The target is a (2Fe-2S)-binding protein from Bacteroidia.

Target sequence: MNNMFQVCAKCGTPAITLNKEAVEDKTGKELNLSDKEKIYTCPNPSCEIAYFTKELTFKSEDLFVPLFYKDKSDNVPICYCSNLTRGEIKNAVKNGSKTIDDVQVFTGKNMTGNCKIKNPVGQCCRNAFLYEIEQALGQKPSGFDFKPCSCCS

Starting binder sequence: NKNIAELLEKYFDDARDFVKKKLGVELDSLEELMEWYAQNAIGYYGDFMDEFEEFLKELEEKQ

The two are predicted to dock like this:
């Protein structure tokens, strides 16, 4: 129960636990966590903390890649497996794309299913992808669904 | 000065009701609310989350 509910020590925002392999991919550091230790991401875009445990902290500046929930630039990846960026999604929508499939056809970049390692939250990028399409279309966000899509399985 | 997690705990009933009214999402426990908040801070950071945070801060200011 307590393992599902942790807050960022710096900003107090409720944090999301993820697999350490995703953090190792972003930092280049091997994490020697005990079986009961968890690692978290701070979702607050205004907070410098990207990942933390009880003993370790990584700032966004320490990572090999920017995080889509911290970095507002068009160069930030939304799908880290294919390196599909916010700007590429915006451009696809500008040229008539309306769905994830449309964007993938337009850009030639397809989700490869390695989201557990490559996604900075260790989750399917589908919700972030849909959000970016909705924003580019000027639509209200439809809400999150954490069920992995078939293209990420 | 209370952080967002302290506000969510203190004003759980009000927060639950606000989210249900605005989005139709049922959050039956503090743990569900905290997880919902964290997940929505990731992908939907924008006008709704700003409005929600302001709602909680206004409740705190009335104390």
């Amino acid at each position: 129960m307590n393992n599902m509910f942790q807050v960022c020590a710096k900003c107090g925002t409720p944090a999301i636990t993820l697999n350490k392999e995703a953090v190792e991919d972003k930092t280049g550091k091997e994490l020697n966590l005990s079986d009961k230790e968890k690692i978290y991401t701070c979702p607050n875009p205004s907070c410098e903390i990207a990942y933390f445990t009880k003993e370790l902290t990584f700032k966004s500046e320490d990572l090999f890649v920017p995080l889509f929930y911290k970095d507002k630039s068009d160069n930030v990846p939304i799908c880290y497996c294919s390196n599909l960026t916010r700007g590429e999604i915006k451009n696809a929508v500008k040229n008539g794309s309306k769905t994830i499939d449309d964007v993938q056809v337009f850009t030639g970049k397809n989700m490869t299913g390695n989201c557990k390692i490559k996604n900075p939250v260790g989750q399917c990028c589908r919700n972030a992808f849909l959000y970016e399409i909705e924003q580019a279309l000027g639509q209200k966000p439809s809400g999150f669904d954490f069920k992995p899509c078939s293209c990420c399985s | 000065n209370k952080n967002i997690a302290e506000l969510l705990e203190k004003y759980f009933d009000d927060a639950r009701d606000f989210v249900k009214k605005k989005l139709g999402v049922e959050l039956d426990s503090l743990e569900e609310l905290m997880e919902w908040y964290a997940q929505n801070a990731i992908g939907y950071y924008g006008d709704f989350m700003d409005e929600f945070e302001e709602f909680l801060k206004e409740l705190e200011e009335k104390q």

Every structure and every effect on binding described here comes from computation, not from experiment.

Problem: The starting binder is the template, the best design so far, on which substitutions are made. Its loop residue Gly43 only grazes the target's Tyr131 and Phe144. What does G43P do?

Solution: The design comes out behind in the prediction. The new proline rests on the target's Tyr69, while binder Tyr44 and Tyr45 change partners. Proline restricts the backbone, so the loop may need glycine's freedom to seat these tyrosines well.

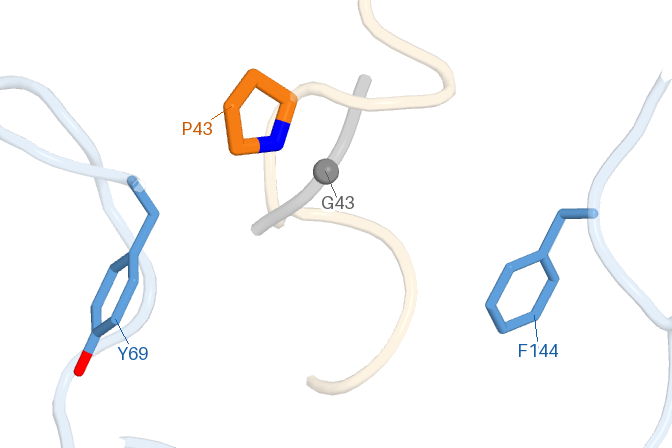
G43P beside target Tyr69 and Phe144, with the old side chain gray, the new one orange and target residues blue. Only one of the repeated predictions is pictured each time, with dashes for its possible hydrogen bonds; the text goes by what most predictions agree on, which may be fewer bonds.

Problem: Binder Ala5, in the first helix, touches the target's Pro14, and Ala38, in the second, lies against Pro14 and Ile16. How do A5H and A38W fare together?

Solution: The design ranks far worse, and no reliable bound arrangement emerges. Both substitutions put rings where a methyl group meets the target, so crowding is plausible, though neither can be blamed individually.

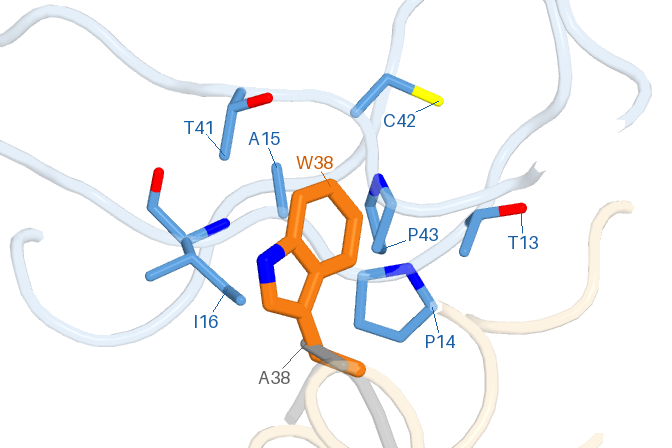
A38W laid onto the template's pose, near target Pro14, Ala15, Ile16 and Pro43.

Problem: Glu31, in the binder's second helix, has no consistent contact with the target. What follows from E31Q?

Solution: Predicted affinity is essentially unchanged, and the template stays. Gln31 touches the target's Met4 and hydrogen-bonds to its backbone. A bond near a chain end, where water probably competes for it, may be worth little.

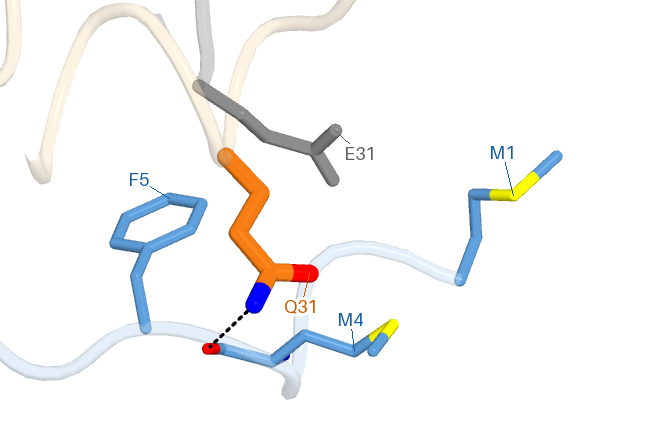
E31Q with target Met1, Met4 and Phe5.

Problem: Binder Ile4, in the first helix, rests on the target's Thr13, and Ala38 on Pro14 and Ile16. What is the effect of I4L with A38V?

Solution: The pair is expected to reduce affinity sharply, and the binder's placement becomes uncertain. Even valine may be too large at position 38, and its branching suits a helix less than alanine does. Leu4 could also contribute.

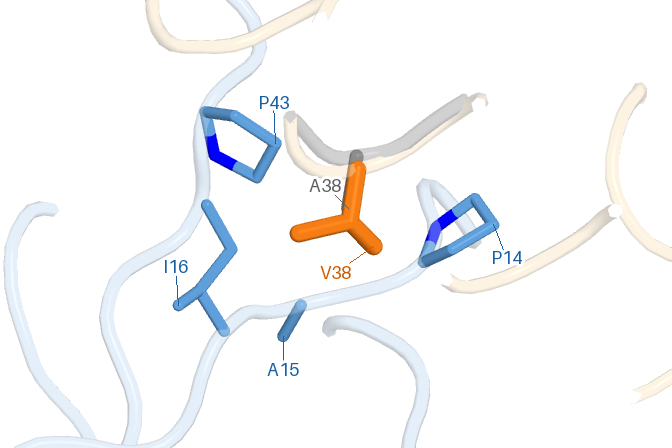
A38V laid onto the template's pose, with target Pro14, Ala15, Ile16 and Pro43.

Problem: Binder Leu8, in the first helix, brushes the target's Pro14. Ile42, in the loop, nestles among the target's Ile16, Pro43, Phe68, Tyr69 and Val121. How does a design with L8M and I42P rank?

Solution: It ranks worse, with no dependable model of the complex. Proline probably fills this hydrophobic site poorly and constrains the loop, but its effect cannot be separated from that of Met8.

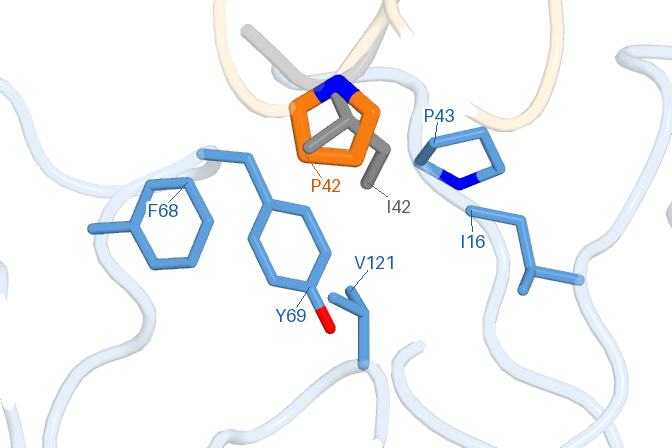
I42P with target Ile16, Pro43, Phe68, Tyr69 and Val121.

Problem: Binder Asp28 lies in a loop with no regular target contact, while Ile42 occupies the hydrophobic site around the target's Phe68 and Tyr69. What happens with D28N and I42W?

Solution: Predicted affinity increases, and this design becomes the template. The binder shifts, and Trp42 keeps the target's Phe68 and Tyr69 while reaching Pro45, Ala128 and Tyr131. Binder Tyr44 picks up the target's Asn127, and Ile4 draws back from Thr13. Asn28 still has no partner, so the broad indole ring among aromatic neighbors is the likelier cause, although it is not tested alone.

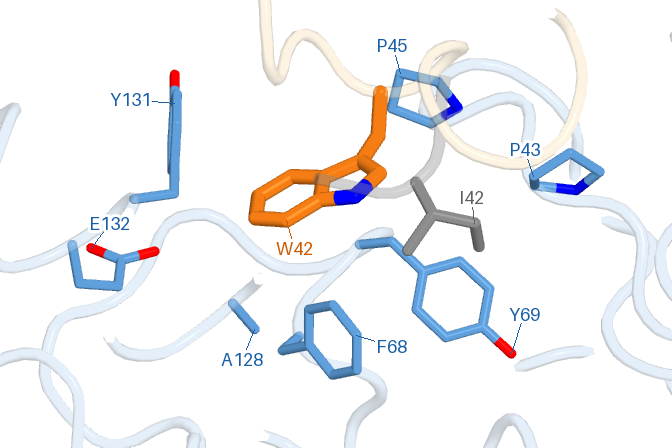
I42W among target Pro45, Phe68, Tyr69, Ala128 and Tyr131.

Problem: Binder Ile4 now only skims the target's Gly12, Thr13 and Pro14, and Trp42 stretches from Pro45 to Tyr131. What do I4T and W42I do?

Solution: The design comes out far behind in the prediction. Thr4 touches the target's Pro14. Ile42 returns to the target's Ile16 and Pro43 and keeps Phe68 and Tyr69, but gives up Pro45, Ala128 and Tyr131. Since Asn28 is still present, this supports a role for tryptophan's reach, though the polar Thr4 may add to the loss.

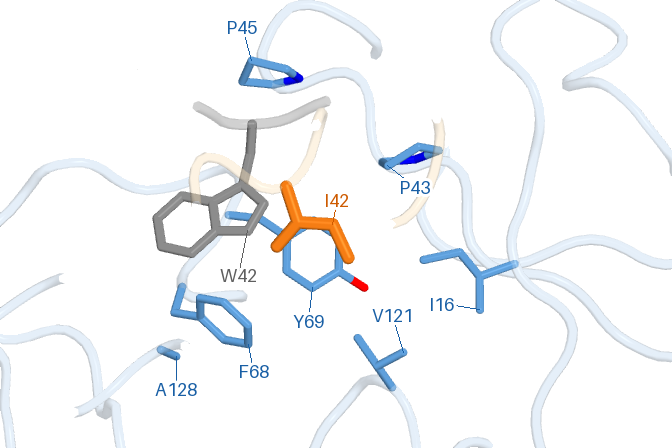
W42I with target Ile16, Pro43, Pro45, Phe68, Tyr69 and Ala128.

Problem: Glu60, in the binder's third helix, sits away from the target. How does E60D fare?

Solution: It ranks worse. Asp60 is also clear of the target, so contacts do not explain the result. Aspartate's weaker preference for helices is one possibility.

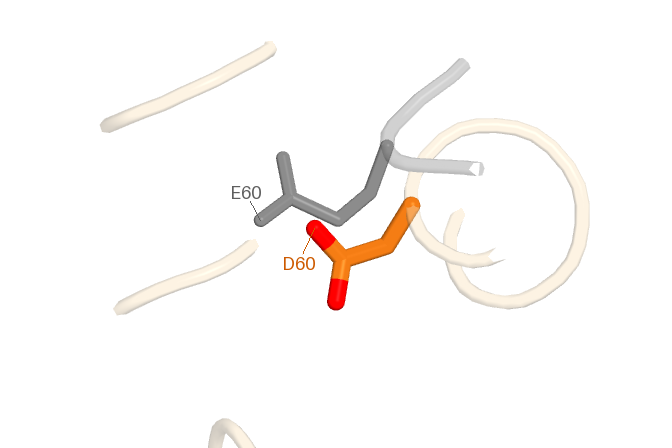
E60D, with no target residue close enough to be drawn.

Problem: Gln39, in the binder's second helix, lies against the target's Ile16, Phe144 and Phe146. What is the effect of Q39E?

Solution: Predicted affinity decreases steeply. Glu39 keeps both phenylalanines but loses Ile16, and new contacts from binder Ala38 to target Ala15 and from Trp42 to target Val121 do not compensate. Glutamate has nearly the same shape as glutamine, so the likely cost is placing a negative charge against a nonpolar surface.

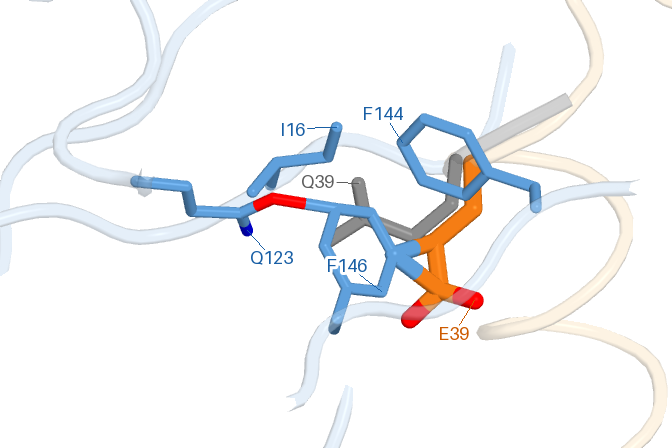
Q39E with target Ile16, Gln123, Phe144 and Phe146.

Problem: In the binder's second helix, Glu31 has no lasting partner and Met34 covers the target's Phe5 and Pro14. What comes of E31T with M34L?

Solution: The pair is expected to reduce affinity. Thr31 just reaches the target's Phe5, Leu34 keeps methionine's partners, and binder Tyr44 loses the target's Asn127. The contacts offer little explanation. Flexible methionine may fit better than leucine, or threonine may weaken the helix.

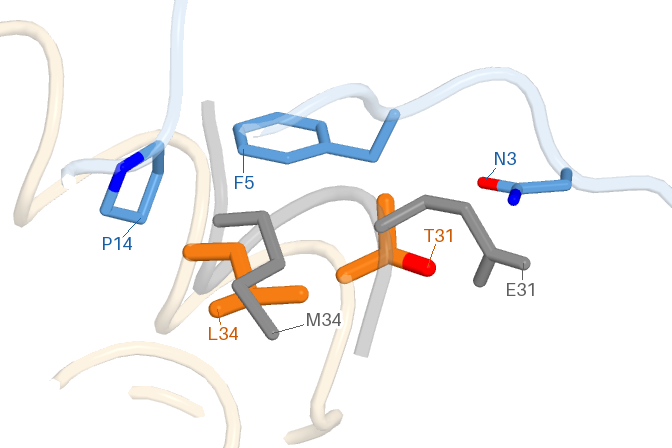
M34L and E31T with target Asn3, Phe5 and Pro14.

Problem: Binder Leu8 lightly touches the target's Pro14. Tyr44, in the loop, lies against the target's Asn127, Ala128, Tyr131 and Phe144 and hydrogen-bonds to the Ala128 backbone. How do L8Y and Y44H rank?

Solution: The design ranks far worse, and the binder moves. Tyr8 settles on the target's Pro14, but His44 retains only Phe144, and binder Ala38, Gln39 and Tyr45 also lose contacts. Histidine probably cannot reach the target helix as tyrosine and its hydroxyl do, though the bulkier Tyr8 could also displace the binder.

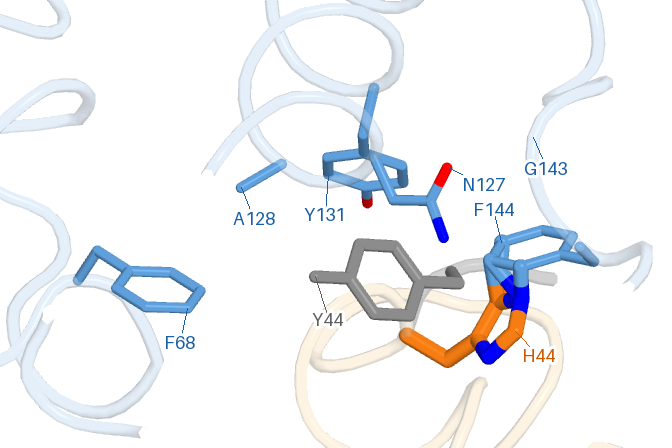
Y44H with target Asn127, Ala128, Tyr131 and Phe144.

Problem: Binder Ala38 faces the target's Pro14 and Ile16, and Ala41, in the loop, touches the target's Pro43. What do A38W and A41I do together?

Solution: The design falls far behind in the prediction, with no trustworthy pose. Tryptophan at position 38 has now given this result with different companion substitutions, which suggests that it does not fit. Little can be concluded about Ile41.

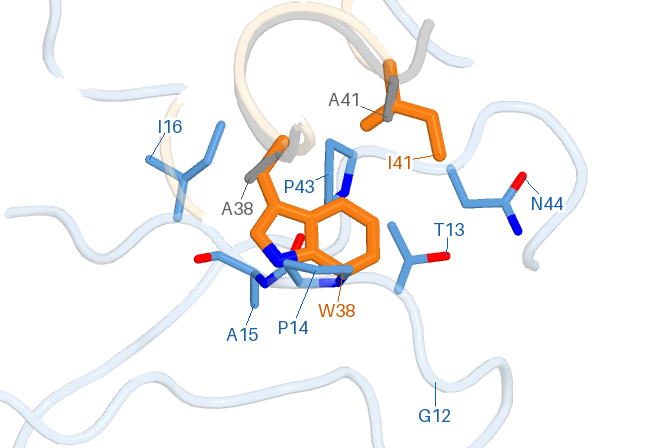
A38W and A41I laid onto the template's pose, near target Thr13, Pro14, Ile16 and Pro43.

Problem: Leu30, in the binder's second helix, rests on the target's Phe5, and Trp42 sits among Pro45, Phe68, Tyr69, Ala128 and Tyr131. What follows from L30E with W42A?

Solution: Predicted affinity decreases greatly. Glu30 lets go of the target's Phe5, and Ala42 reaches only Pro43 and Tyr69. Both substitutions remove hydrophobic packing, so either or both could account for the drop.

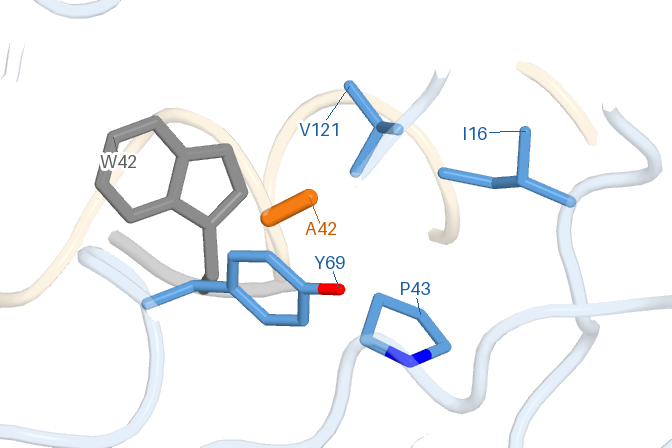
W42A, with the old binder laid onto the new pose, near target Ile16, Pro43, Tyr69 and Val121.

Problem: Binder Ala41 presents its methyl group to the target's Pro43. How does A41V fare by itself?

Solution: It comes out ahead in the prediction and becomes the template. Val41 keeps the same partner, and binder Trp36 gains a contact with the target's Phe146. Valine likely covers the proline ring more fully, and its branching is easier to accommodate in a loop than in a helix.

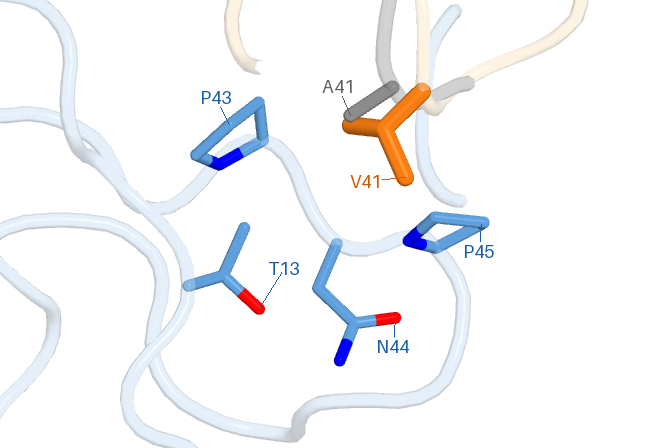
A41V with target Thr13, Pro43, Asn44 and Pro45.

Problem: Val19, in the binder's first helix, makes no regular target contact. Asn40, at the end of the second helix, hydrogen-bonds to the backbone of the target's Phe144. What is the effect of V19I with N40T?

Solution: The pair is expected to enhance affinity, and both substitutions enter the template. Thr40 leans against the target's Phe144, whose backbone now hydrogen-bonds to binder Tyr45, while binder Glu35 loses Phe146. Threonine's methyl group may suit the aromatic neighbor. Ile19 stays off the target but could improve the binder's own packing, so the credit cannot be assigned.

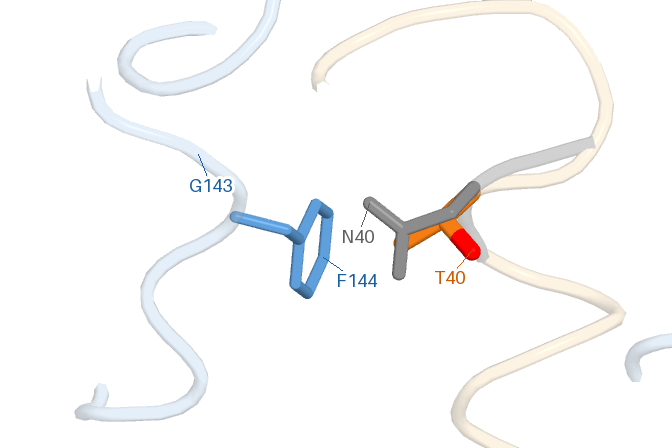
N40T with target Gly143 and Phe144.

Problem: Binder Gln39 touches the target's Ile16, Phe144 and Phe146. Tyr44 contacts Asn127, Ala128, Tyr131, Gly143 and Phe144, with a hydrogen bond to the Ala128 backbone. How do Q39D and Y44F rank?

Solution: The design ranks far worse. Asp39 hardly reaches the target's Ile16, Gln123 and Phe146. Phe44, lacking the hydroxyl, loses the Ala128 bond and lies against Asn127, Phe144 and Phe146, and binder Tyr45 loses its hydrogen bond too. The result fits both a penalty for negative charge at position 39 and a need for tyrosine at 44, without separating them.

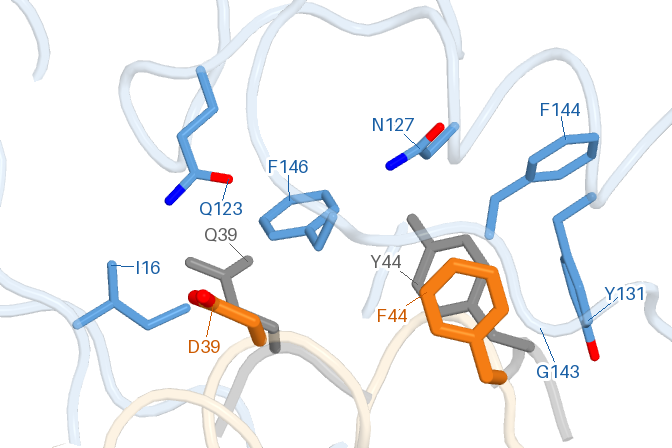
Y44F and Q39D with target Ile16, Gln123, Asn127, Tyr131, Phe144 and Phe146.

Problem: Binder Ala38 sits on the target's Pro14 and Ile16, while Tyr45, in the loop, rests on Gly143 and hydrogen-bonds to the Phe144 backbone. What happens with A38Q and Y45E?

Solution: Predicted affinity decreases by a wide margin. Gln38 keeps alanine's partners and adds a hydrogen bond to the target's Ala15 backbone, but binder Gln39 loses the target's Ile16 and Tyr44 its packing against Ala128. Glu45 touches only the target's Pro141. Extra bulk at 38 may nudge the helix, and losing the ring at 45 may loosen the loop.

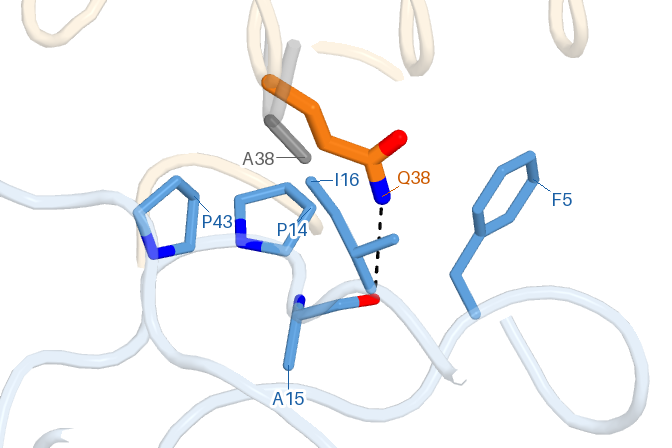
A38Q with target Pro14, Ala15 and Ile16.

The best design overall carries V19I, D28N, N40T, A41V and I42W. It ranks far better than the starting binder, and its interface is predicted with confidence.

Final binder sequence: NKNIAELLEKYFDDARDFIKKKLGVELNSLEELMEWYAQTVWGYYGDFMDEFEEFLKELEEKQ

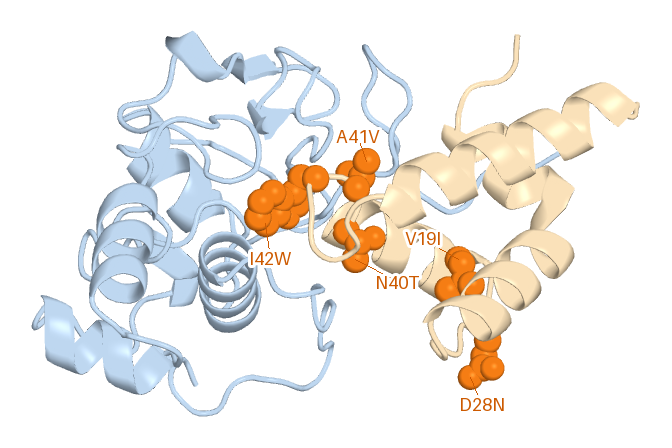
The whole final complex, with the target pale blue, the binder pale orange and side chains that differ from the start as orange spheres.

Against this target, the predictions favor a largely nonpolar interface carried by the binder's second helix and the following loop. The helix offers hydrophobic Leu30 and Met34 to the target's Phe5, and Met34, Tyr37 and a small Ala38 to Pro14. Neutral Gln39 spans the target's Ile16, Phe144 and Phe146, flanked by binder Trp36 and Thr40.

In the loop, the predictions favor valine at 41 against the target's Pro43, a large aromatic at 42 among Pro45, Phe68, Tyr69 and Tyr131, and glycine over proline at 43. Tyrosines at 44 and 45 combine packing with hydrogen bonds to the backbone of the target's Ala128 and Phe144, respectively.

The predictions argue against negative charge at binder position 39 and, from paired substitutions only, against enlarging Ala38, shrinking Trp42 or replacing Tyr44 or Tyr45. They also caution against judging a substitution by contacts alone, since an added hydrogen bond can bring no gain and a change far from the target can carry a cost.